How a nanobody's contact residues fare against an ankyrin repeat protein

The surface that this nanobody covers lies on an ankyrin repeat domain-containing protein from Actinomycetes. It is mostly helical, with small alanines and a few larger hydrophobic residues set among arginines and acidic side chains. A binder therefore meets greasy patches and charged ones side by side. Everything here, structures and binding effects alike, comes from computation, and none of it is an experimental finding.

Target: MSEPDSTSSEPVELRRRAARGDQDAIDELVELAGSRHDLDELRSFADAGSSDAVDILVELAGERGDRAELQRLAAAGSQDAADILEELDS
Starting nanobody: QVQLQESGGGLVQAGGSLRLSCAASGSSGSFLLMGWYRQAPGKQREFVAISIGGNVEYAGSVKGRFTISRDNAKNTVYLQMNSLEPEDTAVYYCNVLYKLKAYWGQGTQVTVSA

The predicted pose of the binder on its target:
């Protein structure tokens, strides 16, 4: 039952660690951004090289039927985004 | 290869202000994860401010006095430092996260005299 304190300081600490390249903090912050649907933060991590962030963006875009986002992700190289976009068009 | 160049440091009296700049270059990508850290003599490097996407965060000791901002067209991050105190004396480093690795500048000295 021991969970991290849910106060506003938790994302701040993760951002501090992520900014200096702490891989565990990057992974956790990407997961949190996904659960909060923080698209700007997810896109920032995708640009920084996080494949997990790309996967989450594709999943969210697919759930919403967001064709414009799926097209951008497919153009950036995501085969999953291309596959989902094709399914939506059928 | 990522290159970072800080500028704007110097000597200032307590209560004064400085504006630091850091330009990132040497890559075709955008730099959307940029921040500032500082290191005082004999201490470890400590977090000052970060800009990640639409989120900005500050160390508690600088909140309300320092402001981070970015010019994405220039891949440049700024740190406006107001109401400076002698305890702010440190070498200030900018950083970016790129390909999941942190890249650091050489630092710029900020000295705040009483």

Numbers run sequentially along each chain, not in an antibody scheme. In the starting model, the binder's CDR2 lies over the target's V12, R15, A19, E41 and F45, with E57 forming a salt bridge to R15. CDR1 residues L32 and L33 sit near S44. In CDR3, L97 and L100 both pack on I26, while the N95 side chain hydrogen-bonds to the backbone of A19. This design is the current lead as the trials begin.

Trial 1 makes two swaps in CDR2, I52L and E57D. I52 packs on the target's R15, E41 and F45; E57 packs on V12 and R15 and forms the salt bridge with R15. Scored the I52L/E57D variant; predicted beneficial, so it becomes the current lead. L52 keeps R15 and F45 but leaves E41, and D57 keeps all of E57's contacts. The shorter acid still offers R15 a negative charge, though the pair doesn't show which swap helps.

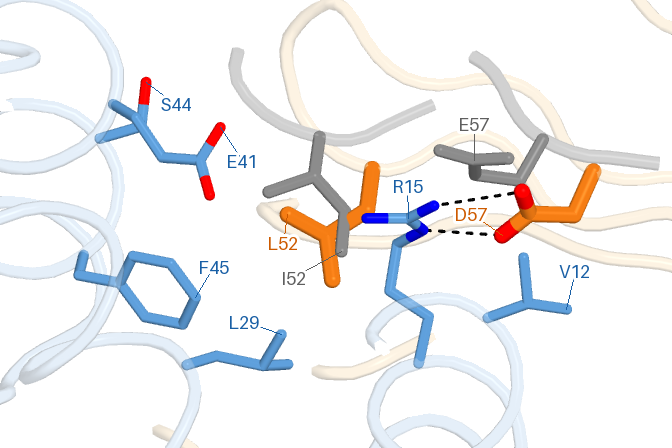
Close-up of I52L/E57D, with the old side chains in gray, the new ones in orange and target residues including R15, E41 and F45 in blue. In every panel, a dashed line is a polar contact in that particular model; the description keeps to bonds found in a majority of the models.

Trial 2 combines D57S/Y58S in CDR2 with N95R/L97A in CDR3. D57 holds the salt bridge to R15, Y58 has no steady contact, N95 hydrogen-bonds to the backbone of A19, and L97 packs on I26. Swapping in all four is predicted to leave a much weaker binder of the target, so the lead stands. The model can't place this variant reliably, so its new contacts are unknown. One likely factor is that serine has no charge to offer R15.

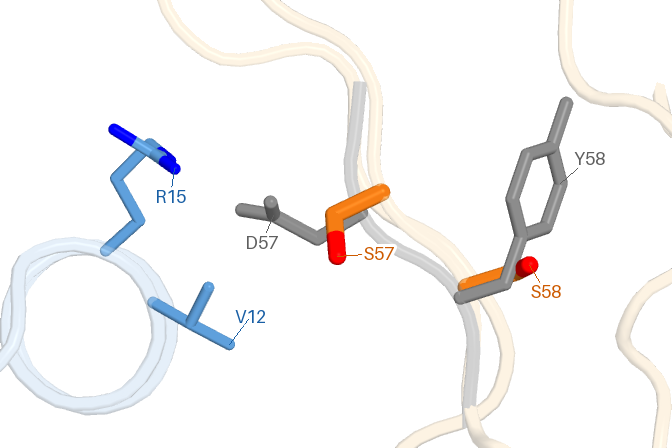
D57S and Y58S near the target's V12 and R15, with the variant laid onto the earlier design's pose.

Trial 3 pairs L33D in CDR1 with I50L in CDR2. In the current lead, L33 packs on A18 and A19, and I50 on R16 and A19. L33D/I50L is likely a severe setback, and the lead is kept. No dependable pose comes out of the model. Aspartate probably suits the alanines poorly, since it puts a charge against a nonpolar patch; the part played by I50L can't be separated.

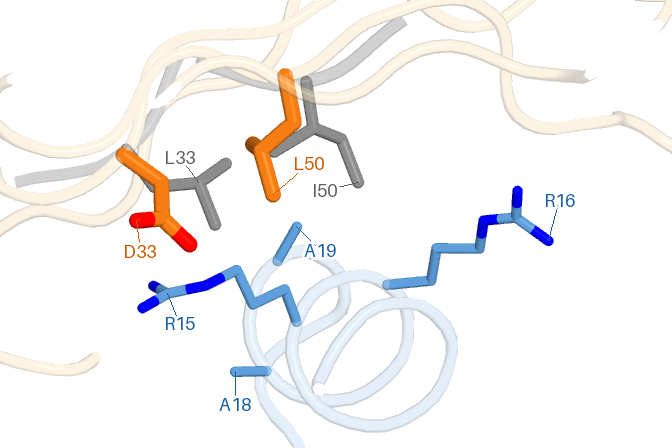
Close-up of L33D and I50L beside the target's R15, R16, A18 and A19.

Trial 4 brings together L33Q, N55L and N95P. L33 packs on A18 and A19; N55 packs on R15 and hydrogen-bonds to E41; N95 hydrogen-bonds to the backbone of A19. Our model estimated that L33Q/N55L/N95P sharply diminished binding, and the lead is unchanged. The variant's position is too uncertain to read contacts from. Neither leucine nor proline has a side chain that can hydrogen-bond, so the bonds made by N55 and N95 are probably lost.

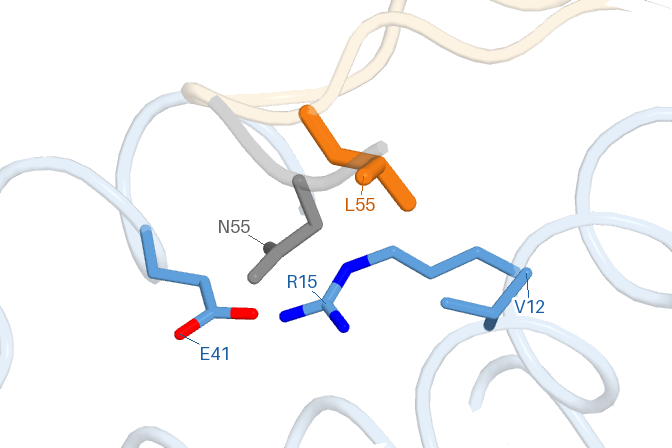
Close-up of N55L near the target's V12, R15 and E41.

Trial 5 is a single swap in CDR2, G53N, at a residue with no steady contact in the current lead. The G53N variant will presumably show binding about on par with the current lead, which is retained. N53 gains a hydrogen bond to S44. Meanwhile I50 shifts from R16 to R15, and L52 loses its packing on F45. The new polar contact may simply be offset by that lost hydrophobic one.

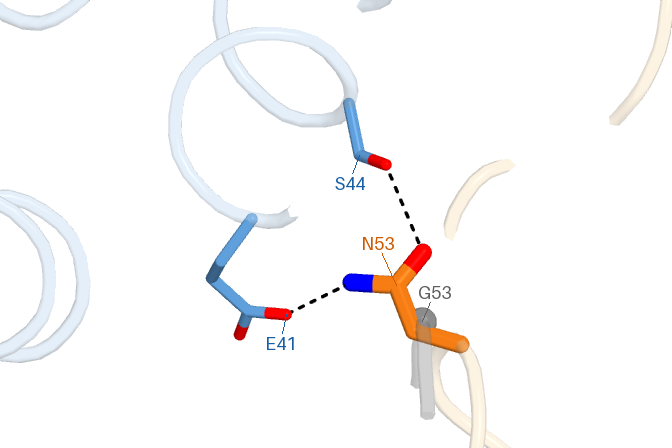
Close-up of G53N with the target's E41 and S44.

Trial 6 joins L33I, D57S, N95I and L97E. The old residues cover much of the site: L33 on A18 and A19, D57 on V12 and in its salt bridge with R15, N95 bonded to the backbone of A19, and L97 on I26. Scored the L33I/D57S/N95I/L97E variant; predicted strongly detrimental, so it is set aside. Again there is no pose worth trusting. Charge looks misplaced twice, removed opposite R15 and added beside I26, but the four effects can't be untangled.

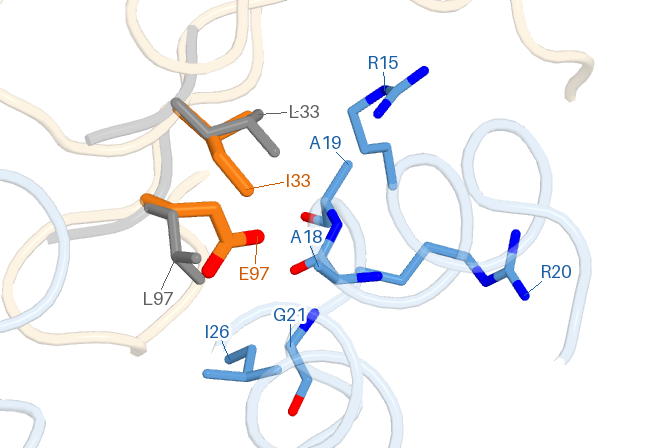
L33I and L97E near the target's A18, A19 and I26, with the variant laid onto the earlier design's pose.

Trial 7 tests K99Q alone, in CDR3, where K99 makes only slight contact with A48. Swapping in K99Q is predicted to leave the binder about equally good, and the lead stays put. Q99 touches A48 just as lightly. With so little contact on either side of the swap, the lysine's charge seems to matter little here.

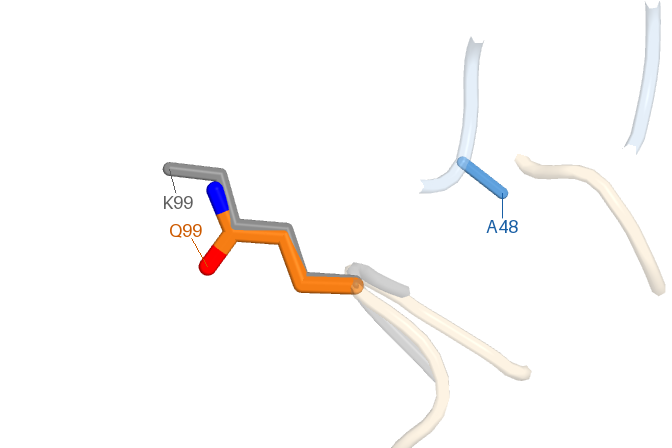
Close-up of K99Q beside the target's A48.

Trial 8 changes two CDR3 residues, L97H and K99I. L97 packs on I26, and K99 grazes A48. L97H/K99I is likely a large setback, so the lead holds. The model finds no convincing placement. Histidine is more polar than leucine and so probably a poorer partner for I26, although K99I may also contribute.

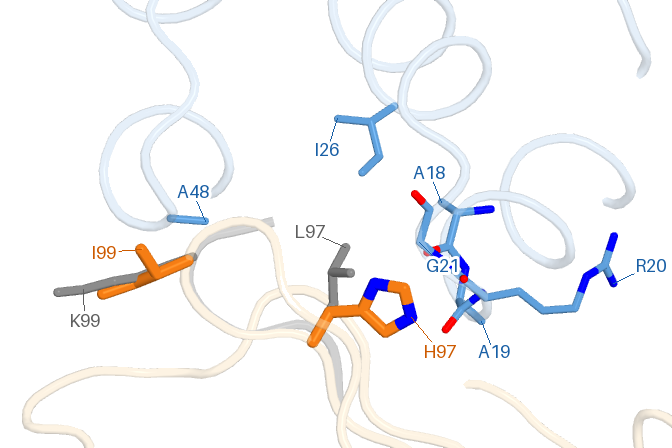
L97H and K99I near target residues including I26 and A48, with the variant laid onto the earlier design's pose.

Trial 9 is one swap, G54R, in CDR2, where G54 has no steady contact. Our model estimated that G54R boosted binding, and the variant becomes the current lead. R54 forms a salt bridge with D38. A positive side chain facing an acidic residue is a natural explanation, and here no other swap shares the credit.

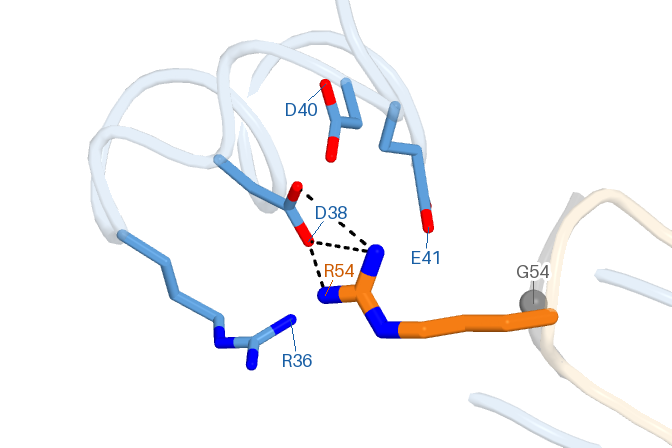
Close-up of G54R with the target's R36, D38, D40 and E41.

Trial 10 combines I50L, Y58F, L97I and A102D. I50 packs on R16 and A19, Y58 brushes R16, L97 packs on I26, and A102 packs on R20. The I50L/Y58F/L97I/A102D variant is predicted to show far weaker binding than the current lead, which is kept. Its pose is unreliable. The contacts don't explain the drop: three swaps are conservative, and aspartate near R20 might have been expected to attract it.

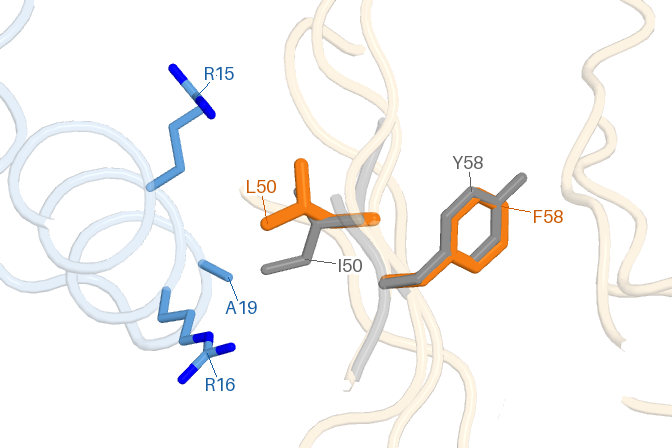
I50L and Y58F near the target's R15, R16 and A19, with the variant laid onto the earlier design's pose.

Trial 11 isolates position 52 with L52Q. L52 packs on R15 and F45. Scored the L52Q variant; predicted strongly detrimental, and the lead remains. Q52 still packs on R15 and gains a hydrogen bond to E41, but F45 is left uncovered. Y37's packing on A19, I50's on R16 and R54's salt bridge with D38 vanish too. The polar glutamine probably can't replace leucine's nonpolar contact with F45.

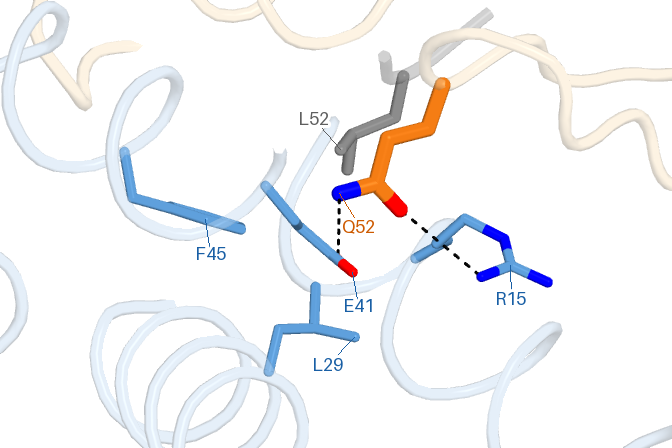
Close-up of L52Q with the target's R15, L29, E41 and F45.

Trial 12 swaps three hydrophobic residues, as L33V/L52T/L97I. L33 packs on A19, L52 on R15 and F45, and L97 on I26. Swapping in the trio is predicted to leave a much weaker binder of the target, so nothing is carried forward. The model offers no firm pose. Threonine is smaller and more polar than leucine, which likely costs contact at position 52, but the other two swaps may matter as well.

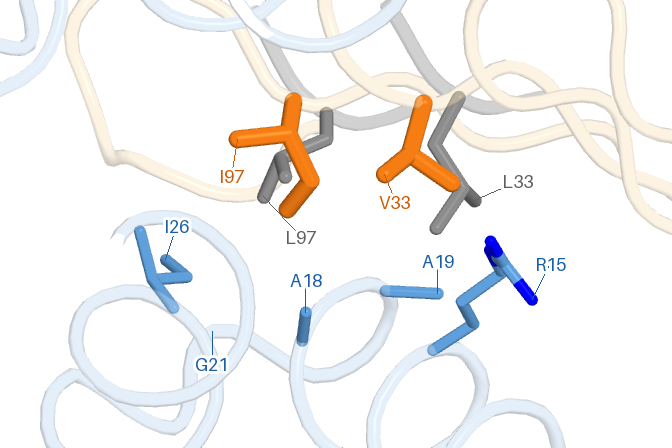
Close-up of L33V and L97I near target residues including A18, A19 and I26.

Trial 13 makes the swaps F31I, G53N and R54K. F31 and G53 have no steady contact, while R54 holds the salt bridge to D38. F31I/G53N/R54K is likely an improvement, and it becomes the current lead. N53 hydrogen-bonds to S44 and L97 adds packing on A18, yet K54 shows no steady contact. The S44 bond may help, but the contacts don't settle which swap matters.

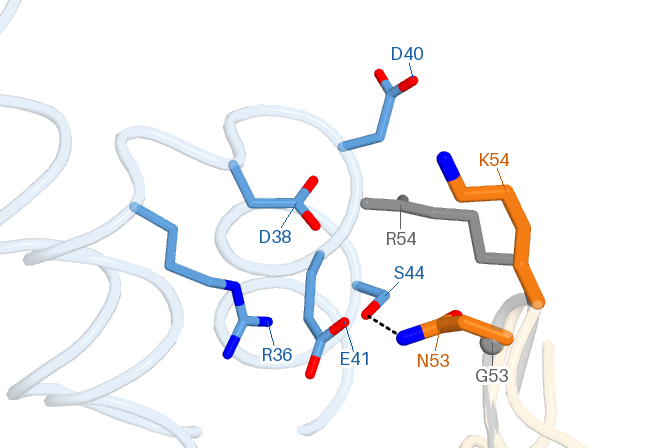
Close-up of G53N and R54K with target residues including D38 and S44.

Trial 14 joins L52I, K99L and L100S. L52 packs on R15 and F45, and K99 skims A48. L100 packs on I26, A48 and S50, and its backbone hydrogen-bonds to Q23. Our model estimated that L52I/K99L/L100S greatly diminished binding, leaving the lead in place. The new contacts can't be read with any confidence. Serine is small and polar, so it probably fills the space against I26 poorly.

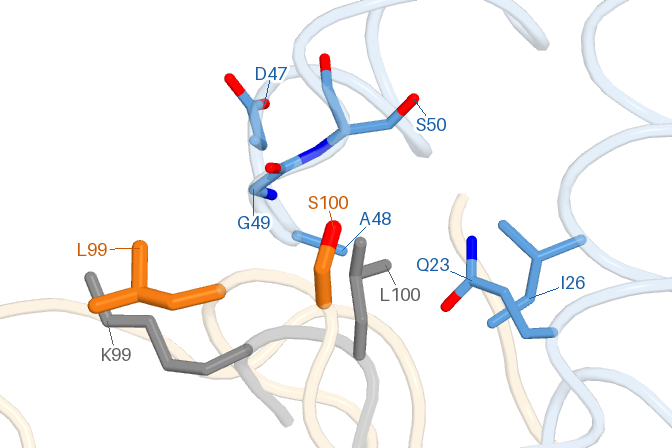
Close-up of K99L and L100S with target residues including Q23, I26 and A48.

Trial 15 swaps two CDR3 lysines, K99Q/K101Q. K99 lightly touches A48, and K101 has no steady contact. The K99Q/K101Q variant will presumably show binding roughly on par with the current lead, which stays. Q99 remains lightly against A48, and Q101 just reaches Q23. Neither lysine seems to have a charge partner to lose.

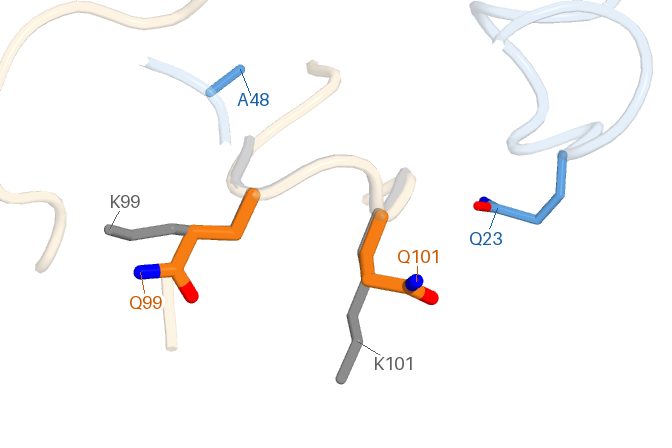
Close-up of K99Q and K101Q with the target's Q23 and A48.

Trial 16 combines L33S, D57M and Y58L. L33 packs on A19, D57 packs on V12 and forms the salt bridge with R15, and Y58 only brushes R16. Scored the L33S/D57M/Y58L variant; predicted plainly detrimental, so the lead is unchanged. S33 hardly meets A19, L58 meets nothing steadily, and L52 loses F45. M57 packs on V12 and R15 but, being uncharged, can't keep the salt bridge, a likely part of the predicted loss.

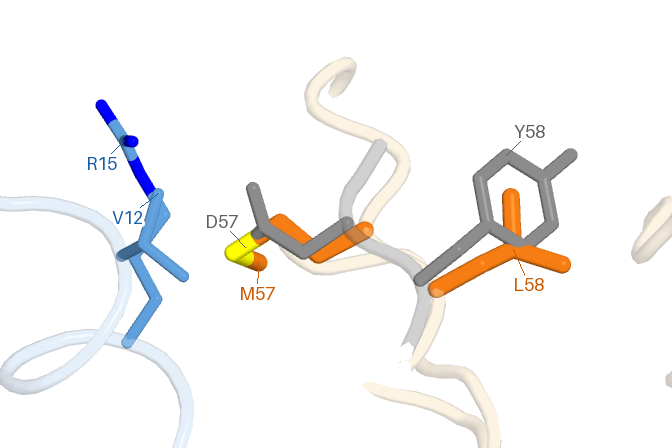
Close-up of D57M and Y58L with the target's V12 and R15.

Trial 17 brings in S30P, L33I, V56L and K99Q. L33 packs on A19, K99 lightly touches A48, and S30 and V56 have no steady contact. Swapping in all four is predicted to leave the binder a stronger binder of the target, and the variant becomes the current lead. I33 packs on both A18 and A19, P30 comes close to D47, L56 touches nothing steadily, and Q99 behaves as K99 did. Isoleucine keeps position 33 nonpolar, which fits the alanines, but the predicted gain belongs to the group.

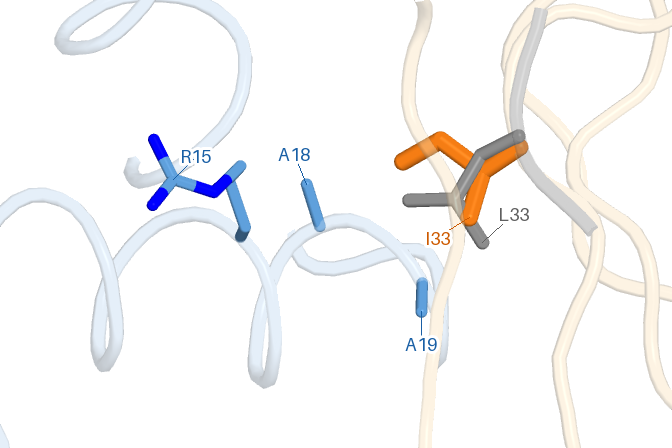
Close-up of L33I with the target's R15, A18 and A19.

The design from trial 17 is the overall best, and it is predicted to bind far better than the starting nanobody.

Final nanobody: QVQLQESGGGLVQAGGSLRLSCAASGSSGPILIMGWYRQAPGKQREFVAISLNKNLDYAGSVKGRFTISRDNAKNTVYLQMNSLEPEDTAVYYCNVLYQLKAYWGQGTQVTVSA

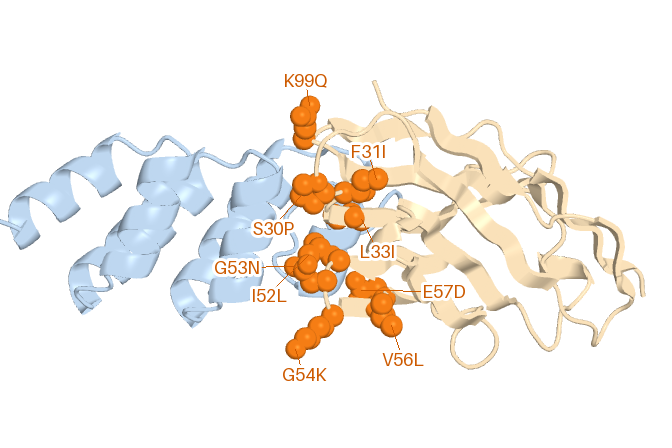
The whole final complex, with the target in pale blue, the binder in pale orange and the side chains that differ from the start as orange spheres.

What this target wants, as far as the predictions show, is a nonpolar core with charges placed around it. The clearest lessons come from single swaps. Position 52 favors leucine against R15 and F45, and glutamine there is predicted to be costly. Position 54 gains from arginine, near D38; lysine is also accepted, within a favorable group. Asparagine at 53 and glutamine at 99 are roughly neutral alone.

The rest is less certain, because the swaps came in groups. Position 57 appears to need an acid for R15: glutamate and aspartate both make the salt bridge, while serine and methionine appear only in variants predicted to bind less well. Position 33 suits leucine or isoleucine against A18 and A19, and polar or charged replacements are best avoided. L97 and L100 pack on I26, and no group that replaces either one holds up in the predictions. N95, bonded to the backbone of A19, is likewise best kept, as are N55 and I50. The predictions favor leaving these contacts alone and exploring positions that touch little.